# Side-chain replacements in a minibinder against a Terriglobus Hpt domain protein

The target was an Hpt domain-containing protein from Terriglobus, and the sequence used may represent just one domain of it. The site was mostly helical, combining hydrophobic side chains, a glycine-rich stretch and several charged residues.

Target sequence: MTDALQASIAAIWQKSIPQTRERLAILQRAADDLANSRTIDPEQRAEALSIAHKLAGSLGMFGFNDATEHARAIELTLENDGLPQPERLEKHVAALTACMQPRLES

Starting binder, 77 residues: SDEEEDPALQAEFFSNLLKILRNARKKLKETDSEGEAEKLKKEIEETKKAIFRFVKHVIYLGGDPNEEKYVKIAKKL

Here is the predicted structure of the unmutated complex.
């Protein structure tokens, strides 16, 4: 009975994995570019912000609470006025990726 | 909007959860087993929580034309 709920959620999650991998790669690239150049292209920043927002929602639908909080922290880091803090962005992207590793390996 | 949040996938997610809920409620009406009934009540509760979580996060994402429908159905559960 609980198995049916878990199986149903897992089936939808499996369909989401390729998109989730792509989103994490985009966030990682944004974090790397910011750390290396200490600036971020406005279009890249806007894309990363949109991606972080979508991850916070979609991962929340699956109940991945820790990952959701890191995605939200990325979103907040990119929303703030001025240059995003490179160390904060790197920290939360790394934490999000680590949280997601076991779920992406299925 | 961007195709990465496909409303069709969200509709499939919701439909599957509703099917599970309906099936568990039907089985609960049919069972004579106290142990099975307790497991079904737990499944019903867990499935309702998953539906509410889904609706909360659809609202957070925004942009799904079915959002109001999901909210209305969830309120009746």
């Amino acid at each position: 009975m609980t198995d049916a709920l878990q199986a149903s959620i897992a089936a939808i999650w499996q369909k989401s994995i390729p998109q989730t991998r792509e989103r994490l790669a985009i966030l990682q690239r944004a974090a790397d570019d910011l750390a290396n150049s200490r600036t971020i292209d406005p279009e890249q920043r806007a894309e990363a912000l949109s991606i972080a927002h979508k991850l916070a929602g979609s991962l929340g639908m699956f109940g991945f609470n820790d990952a959701t909080e890191h995605a939200r922290a990325i979103e907040l880091t990119l929303e703030n006025d001025g240059l995003p803090q490179p160390e904060r962005l790197e920290k939360h992207v790394a934490a999000l990726t680590a949280c997601m590793q076991p779920r992406l390996e299925s | 909007s961007d195709e990465e949040e496909d409303p069709a996938l969200q509709a499939e997610f919701f439909s599957n959860l509703l099917k599970i809920l309906r099936n568990a409620r039907k089985k609960l009406k049919e069972t004579d087993s106290e142990g099975e009934a307790e497991k079904l009540k737990k499944e019903i509760e867990e499935t309702k929580k998953a539906i509410f979580r889904f609706v909360k996060h659809v609202i957070y994402l925004g942009g799904d034309p079915n959002e109001e429908k999901y909210v209305k159905i969830a309120k009746k559960l």

All structures and binding outcomes here were computed from models of the interface, not measured. In each trial a script made replacements in the best design so far, called the template.

## Trial 1: p.Phe13Trp and p.Ile20Ser

In binder helix 1, Phe13 sat against target Ile9, Ile12, Met61 and Phe62, while Ile20 touched target Leu5. The variant was predicted to bind far worse and was dropped. It could not be placed reliably on the target, so its contacts were unknown. Tryptophan may have crowded the hydrophobic patch, or serine may have given up useful nonpolar packing.

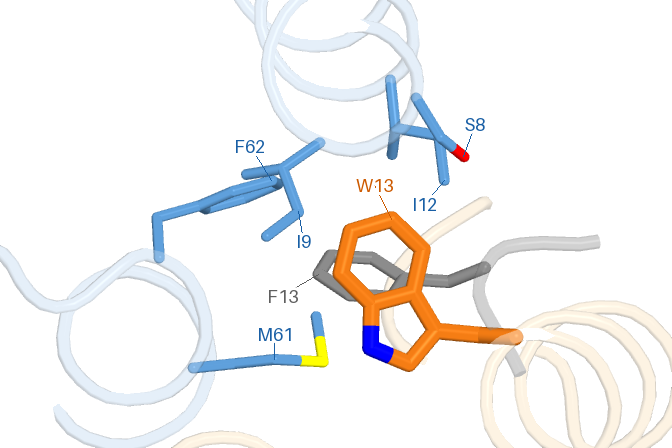
Binder p.Phe13Trp near target Ile9, Ile12, Met61 and Phe62, with the old side chain gray, the new one orange and target residues blue. In every panel, a dashed line is a polar contact in that particular model; the description keeps to bonds found in a majority of the models.

## Trial 2: p.Leu9Asp and p.Glu12Trp

Binder Leu9 lay against target Ile12 and Lys15. Its helix 1 neighbor Glu12 touched the same isoleucine and formed a salt bridge with the lysine. Predicted affinity fell, and the template stayed. Asp9 found no lasting contact, and Trp12 kept only target Ile12. Losing nonpolar packing and a charge pair together probably cost more than the indole ring returned.

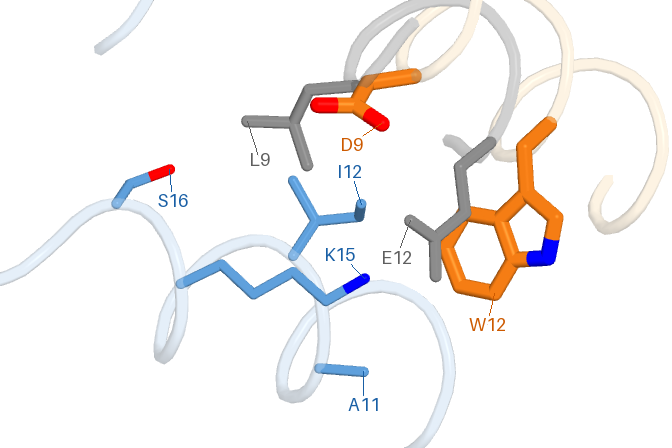
Binder p.Leu9Asp and p.Glu12Trp beside target Ala11, Ile12, Lys15 and Ser16.

## Trial 3: p.Phe13Met and p.Lys19Arg

Binder Phe13 occupied the target's hydrophobic patch, whereas Lys19, farther along helix 1, had no consistent partner. This pair came out ahead in the prediction and became the template. Met13 touched target Ile9, Ile12 and Phe62, and binder Val58 now reached target Met61. Arg19 stayed out of the interface, so a better fit by flexible methionine seemed the likelier cause, though neither replacement was tested alone.

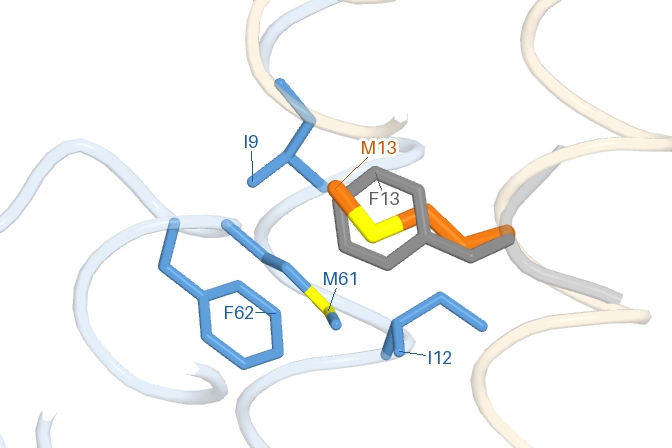
Binder p.Phe13Met among target Ile9, Ile12, Met61 and Phe62.

## Trial 4: p.Glu3His and p.Leu61Asp

Binder Glu3, early in helix 1, grazed target Lys54. Leu61, in helix 2, covered target Lys54, Gly57 and Met61 and hydrogen-bonded through its backbone to target His53. Predicted affinity fell sharply, and neither replacement was kept. His3 reached target Arg23, Glu47 and Ile51, while Asp61 had only a salt bridge to target Lys54. A carboxylate is costly to strip of water and was probably a poor substitute for leucine's packing.

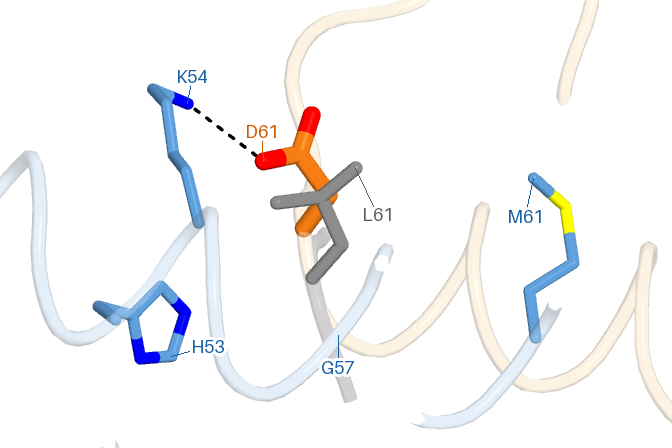
Binder p.Leu61Asp facing target His53, Lys54, Gly57 and Met61.

## Trial 5: p.Asn16Lys and p.His57Phe

Binder Asn16 in helix 1 brushed target Ser8 and Ile12, and His57 in helix 2 rested on target Gly57, Gly60 and Met61. The prediction was about level, leaving the template in place. Lys16 packed more firmly on the same partners and Phe57 added target Thr68, but binder Met13 lost target Ile9. The gains and losses may have cancelled.

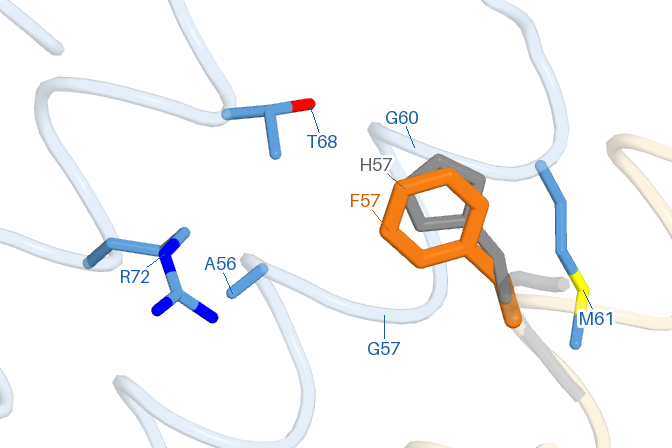
Binder p.His57Phe over target Gly57, Gly60, Met61 and Thr68.

## Trial 6: p.Asp2Glu and p.Arg53Gln

Asp2, in the binder's N-terminal loop, contacted target Gln19 and paired with target Arg23, though close to the target's like-charged Glu22. Arg53, in binder helix 2, hydrogen-bonded to the backbone of target Met61 and lay on target Gly63. The variant came out behind in the prediction and was discarded. Neither new residue held a contact. Glutamine was plausibly too short to replace arginine, but either loss could have mattered.

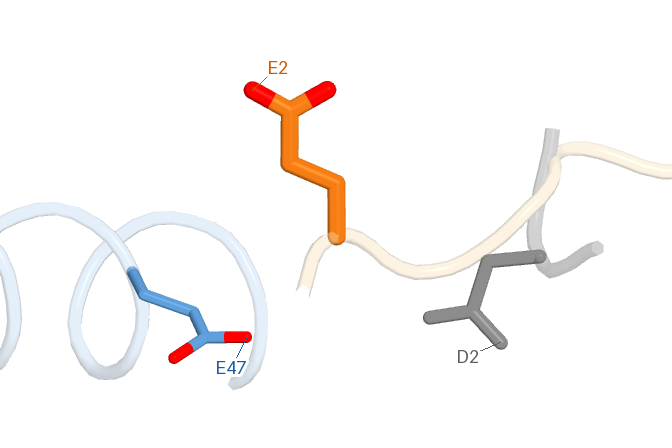
Binder p.Asp2Glu with target Glu47, the old binder overlaid on the new pose.

## Trial 7: p.Arg53Gln and p.Tyr60His

Binder Arg53 reached target Met61 and Gly63. Two turns along, Tyr60 lay across target His53, Ala56 and Gly57 and hydrogen-bonded to target Glu75. The pair was predicted to bind worse, so the template stood. Gln53 again lost touch, and His60 made only glancing contacts, without the bond to target Glu75. Its smaller ring probably covered this shallow surface less well.

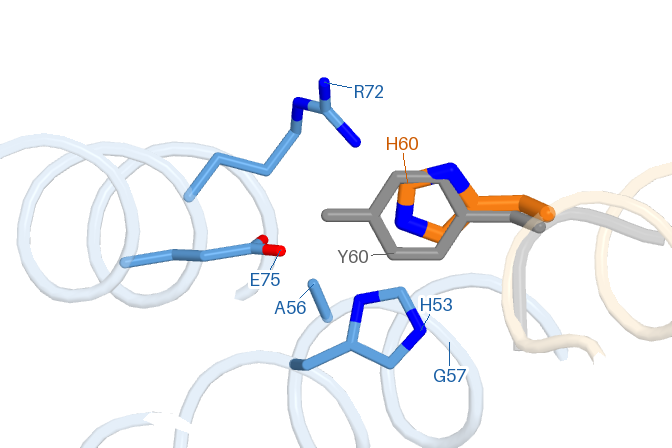
Binder p.Tyr60His near target His53, Ala56, Gly57, Arg72 and Glu75.

## Trial 8: p.Glu12Lys and p.Glu46Pro

Binder Glu12 paired with target Lys15, and Glu46 in helix 2 hydrogen-bonded to the backbone of target Met1 and Thr2. Predicted affinity fell, and both replacements were dropped. Lys12 still touched target Ile12 but put a positive charge beside target Lys15. Pro46 touched target Met1 without the hydrogen bonds. Charge repulsion and proline's tendency to disrupt helices were both plausible causes.

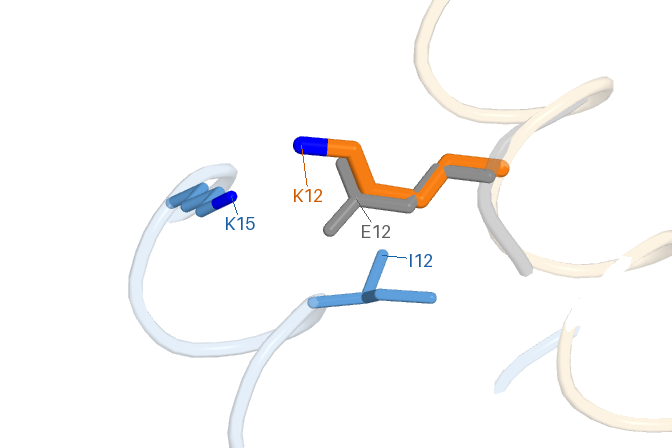
Binder p.Glu12Lys beside target Ile12 and Lys15.

## Trial 9: p.Ile20Val and p.His57Asn

In this template, binder Ile20 only skimmed target Ala4, Leu5 and Ser8, while His57 covered target Gly57, Gly60 and Met61. Predicted affinity rose, and both replacements entered the template. Val20 settled against target Ala4 and Leu5. Asn57 kept histidine's partners and added a hydrogen bond to the backbone of target Gly60, and binder Thr47 gained target Leu5. Glycines leave backbone accessible to a small amide, and the two shorter side chains may have allowed closer seating, but their shares could not be separated.

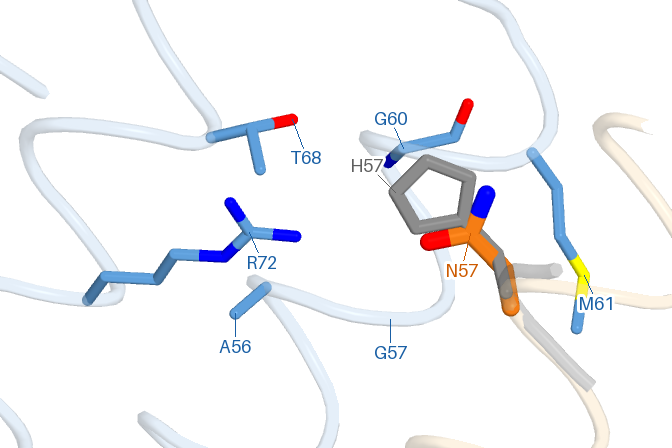
Binder p.His57Asn over target Ala56, Gly57, Gly60 and Met61.

## Trial 10: p.Asp6Gln and p.Glu12Met

In binder helix 1, Asp6 bonded to target Gln19 and Arg23, and Glu12 touched target Ile12 and paired with target Lys15. Predicted binding hardly moved, and the template was retained. Gln6 made only faint contacts, while Met12 leaned on target Lys15. Both salt bridges vanished, suggesting that they contributed little, as is common when water competes for charged groups.

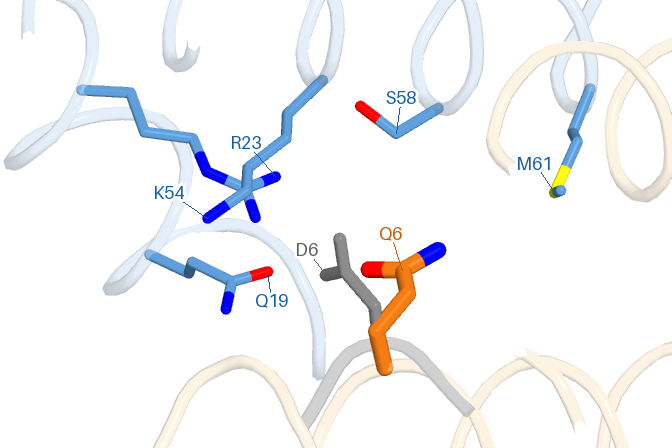
Binder p.Asp6Gln near target Gln19, Arg23, Ser58 and Met61.

## Trial 11: p.Glu3Arg and p.Leu40Met

Binder Glu3 scarcely reached target Lys54, and Leu40 in helix 2 had no regular target partner. The variant came out about even in the prediction and was not adopted. Arg3 bonded through its backbone to target Gln19, which required no particular side chain, and Met40 remained off the interface. Both positions appeared peripheral.

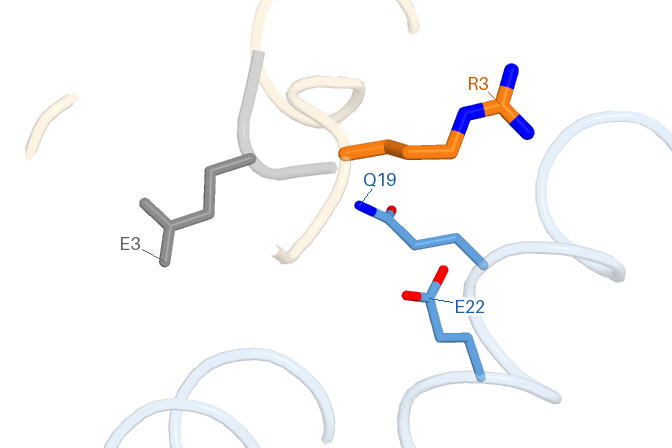
Binder p.Glu3Arg with target Gln19 and Glu22, the old binder overlaid on the new pose.

## Trial 12: p.Arg53Ser and p.Val58Arg

Both helix 2 residues engaged target Met61, Arg53 by bonding to its backbone and Val58 by packing. The variant came out far behind in the prediction and was rejected. Ser53 merely grazed target Met61, as Arg58 did target Ser58, and binder Asp6 lost its polar contacts. Weakening the hold on this methionine from two sides, while putting a long charged residue in valine's place, likely explained the large drop.

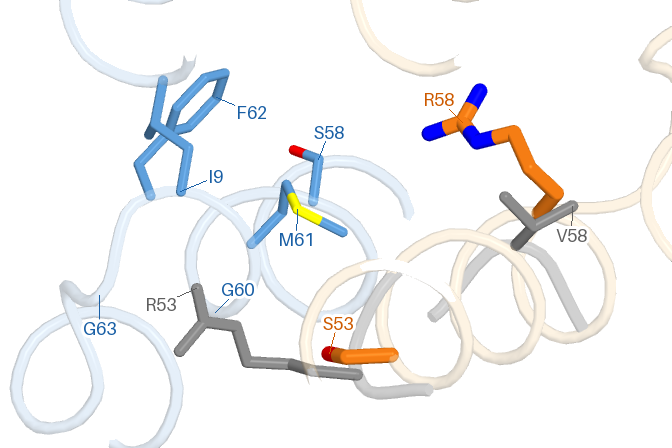
Binder p.Arg53Ser and p.Val58Arg around target Ser58, Met61 and Gly63.

## Trial 13: p.Asp2Asn and p.Met13Tyr

Binder Asp2 bonded to target Gln19 near target Glu22, and Met13 touched target Ile12, Met61 and Phe62. Predicted affinity held steady, so the template did too. Tyr13 added target Ile9 and a hydrogen bond to the backbone of target Met61. Asn2 moved to target Ile51 and Lys54 as the binder's N-terminal contacts rearranged. The patch evidently had room for an aromatic ring, although the added contacts brought no net benefit.

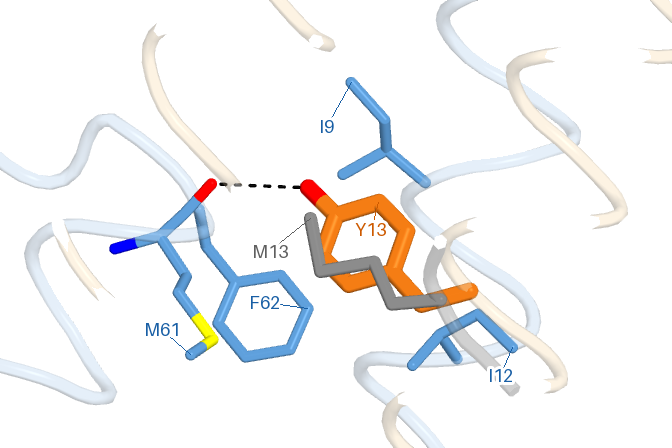
Binder p.Met13Tyr among target Ile9, Ile12, Met61 and Phe62.

## Trial 14: p.Val20Ile and p.Asn57Met

Binder Val20 touched target Ala4 and Leu5, and Asn57 lay on the glycine-rich stretch, bonded to target Gly60. The variant was predicted to bind about as well and was not carried forward. Ile20 made only light contact, Met57 packed against target Ser58 and Met61, and binder Arg53 lost its hydrogen bond. Methionine's packing may have compensated, and neither bond to the target backbone appeared indispensable.

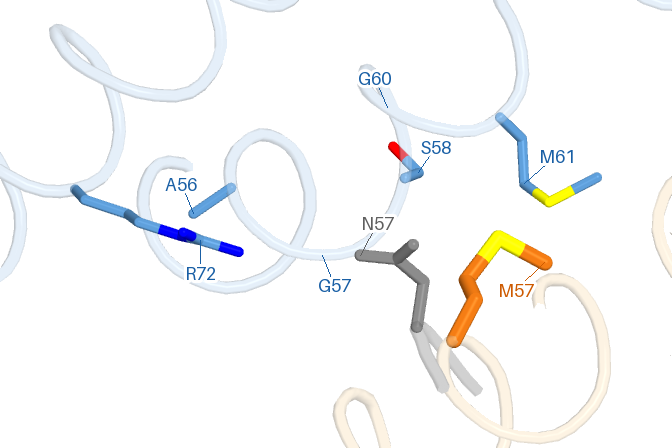
Binder p.Asn57Met near target Gly57, Ser58, Gly60 and Met61.

## Trial 15: p.Glu46Leu and p.Arg53Gln

Binder Glu46 now only brushed target Leu5, while Arg53 still held target Met61 and Gly63. Predicted affinity fell, leaving the template unchanged. Leu46 made slight contact with the target's N-terminus, and Gln53 just reached target Gly60. Every variant that shortened Arg53 had done worse in the prediction, which pointed to arginine's reach as useful, although it was never replaced alone.

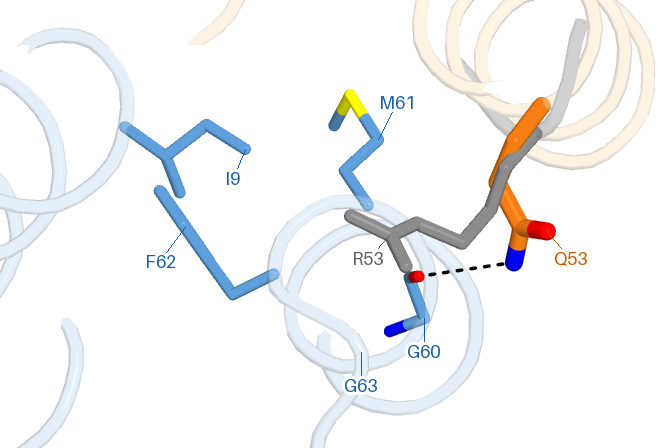
Binder p.Arg53Gln beside target Gly60, Met61, Phe62 and Gly63.

## Trial 16: p.Phe54Lys and p.Tyr60Phe

In binder helix 2, Phe54 pressed on target Met61, and Tyr60 combined ring packing with hydrogen bonds to target His53 and Glu75. The pair was predicted to bind far worse and was discarded. No dependable bound arrangement emerged, so contacts could not explain the result. A charge beside the target's methionine seemed the harsher change, but losing tyrosine's hydroxyl may also have hurt.

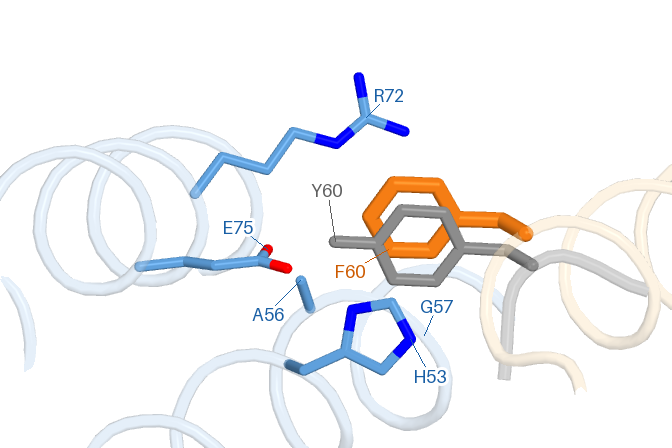
Binder p.Tyr60Phe near target His53, Ala56, Gly57 and Glu75.

## Trial 17: p.Met13Phe and p.Asn57Lys

Binder Met13 sat in the hydrophobic patch, and Asn57 bonded to target Gly60. Predicted affinity fell steeply, and the template stayed. Phe13 recovered its original contacts. Lys57 kept the packing but not the hydrogen bond, and binder Arg53 lost its bond too. Since those losses had been tolerated with Met57, lysine's charge, a turn from Arg53, was a likelier culprit, perhaps compounded by the return to phenylalanine.

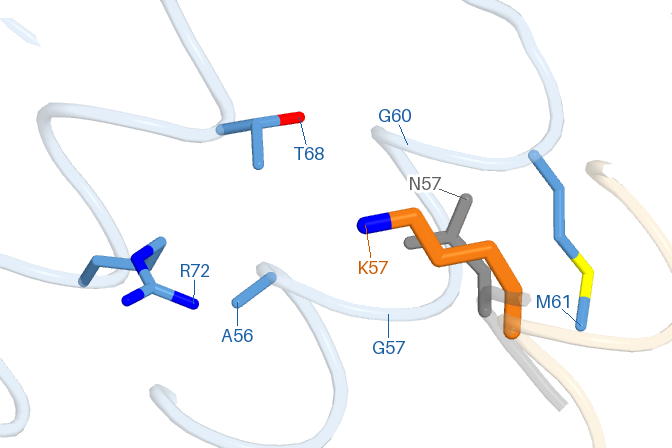
Binder p.Asn57Lys with target Gly57, Gly60, Met61 and Arg72.

## Trial 18: p.Leu9Phe and p.Glu43Asp

Binder Leu9 in helix 1 now touched target Ser16, and Glu43 in helix 2 touched target Thr2. The variant came out behind in the prediction and was not kept. Phe9 reached target Ile12 and Phe62, while Asp43 touched target Met1 and bonded to target Thr2. Binder Asp2 and Asp6 lost polar contacts as binder Glu4 gained some. The larger ring may have shifted the start of helix 1, but the contacts gave no clear explanation.

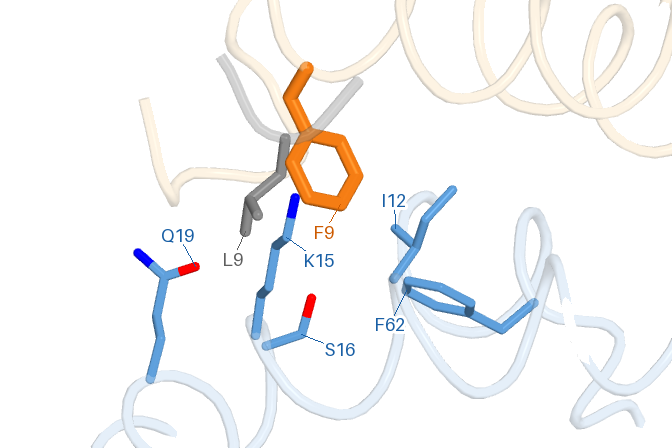
Binder p.Leu9Phe near target Ile12, Ser16, Gln19 and Phe62.

## The final design

The best design was the template from trial 9, carrying p.Phe13Met, p.Lys19Arg, p.Ile20Val and p.His57Asn. It was predicted to bind far better than the starting binder, and its interface was modelled with confidence.

Final sequence: SDEEEDPALQAEMFSNLLRVLRNARKKLKETDSEGEAEKLKKEIEETKKAIFRFVKNVIYLGGDPNEEKYVKIAKKL

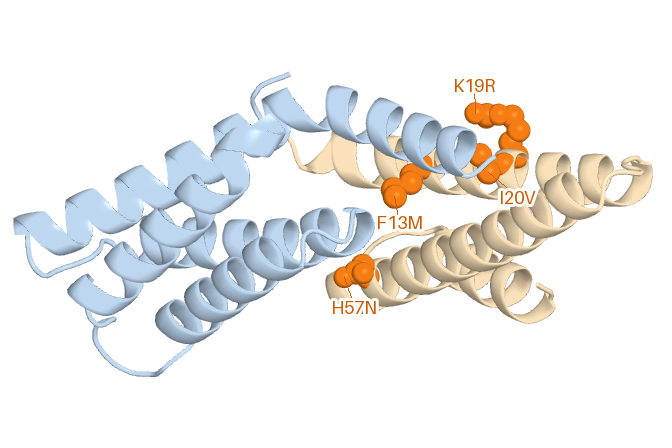
The whole final complex, with the target pale blue, the binder pale orange and side chains that differ from the start as orange spheres.

## What this target wants from a binder

Because replacements came in pairs, preferences at single positions remained inferences. The predictions favored nonpolar packing around target Met61, supplied by binder Met13, Phe54 and Val58, with Met13 also covering target Ile12 and Phe62. Tyrosine was tolerated at binder position 13. Compact Val20 suited target Ala4 and Leu5.

Along binder helix 2, the predictions favored a long Arg53 reaching target Met61 and Gly63, an uncharged residue such as asparagine or methionine at 57, Tyr60 spanning target His53 and Glu75, and a hydrophobic Leu61 over target Lys54 and Gly57. The salt bridges from binder positions 6 and 12 appeared optional.

The predictions most strongly disfavored variants with a charge at binder position 54, 57, 58 or 61, or with tryptophan at 13 alongside serine at 20. They also went against variants that shortened Arg53, replaced Leu9 with aspartate or phenylalanine, or combined a lysine facing target Lys15 with a proline in helix 2.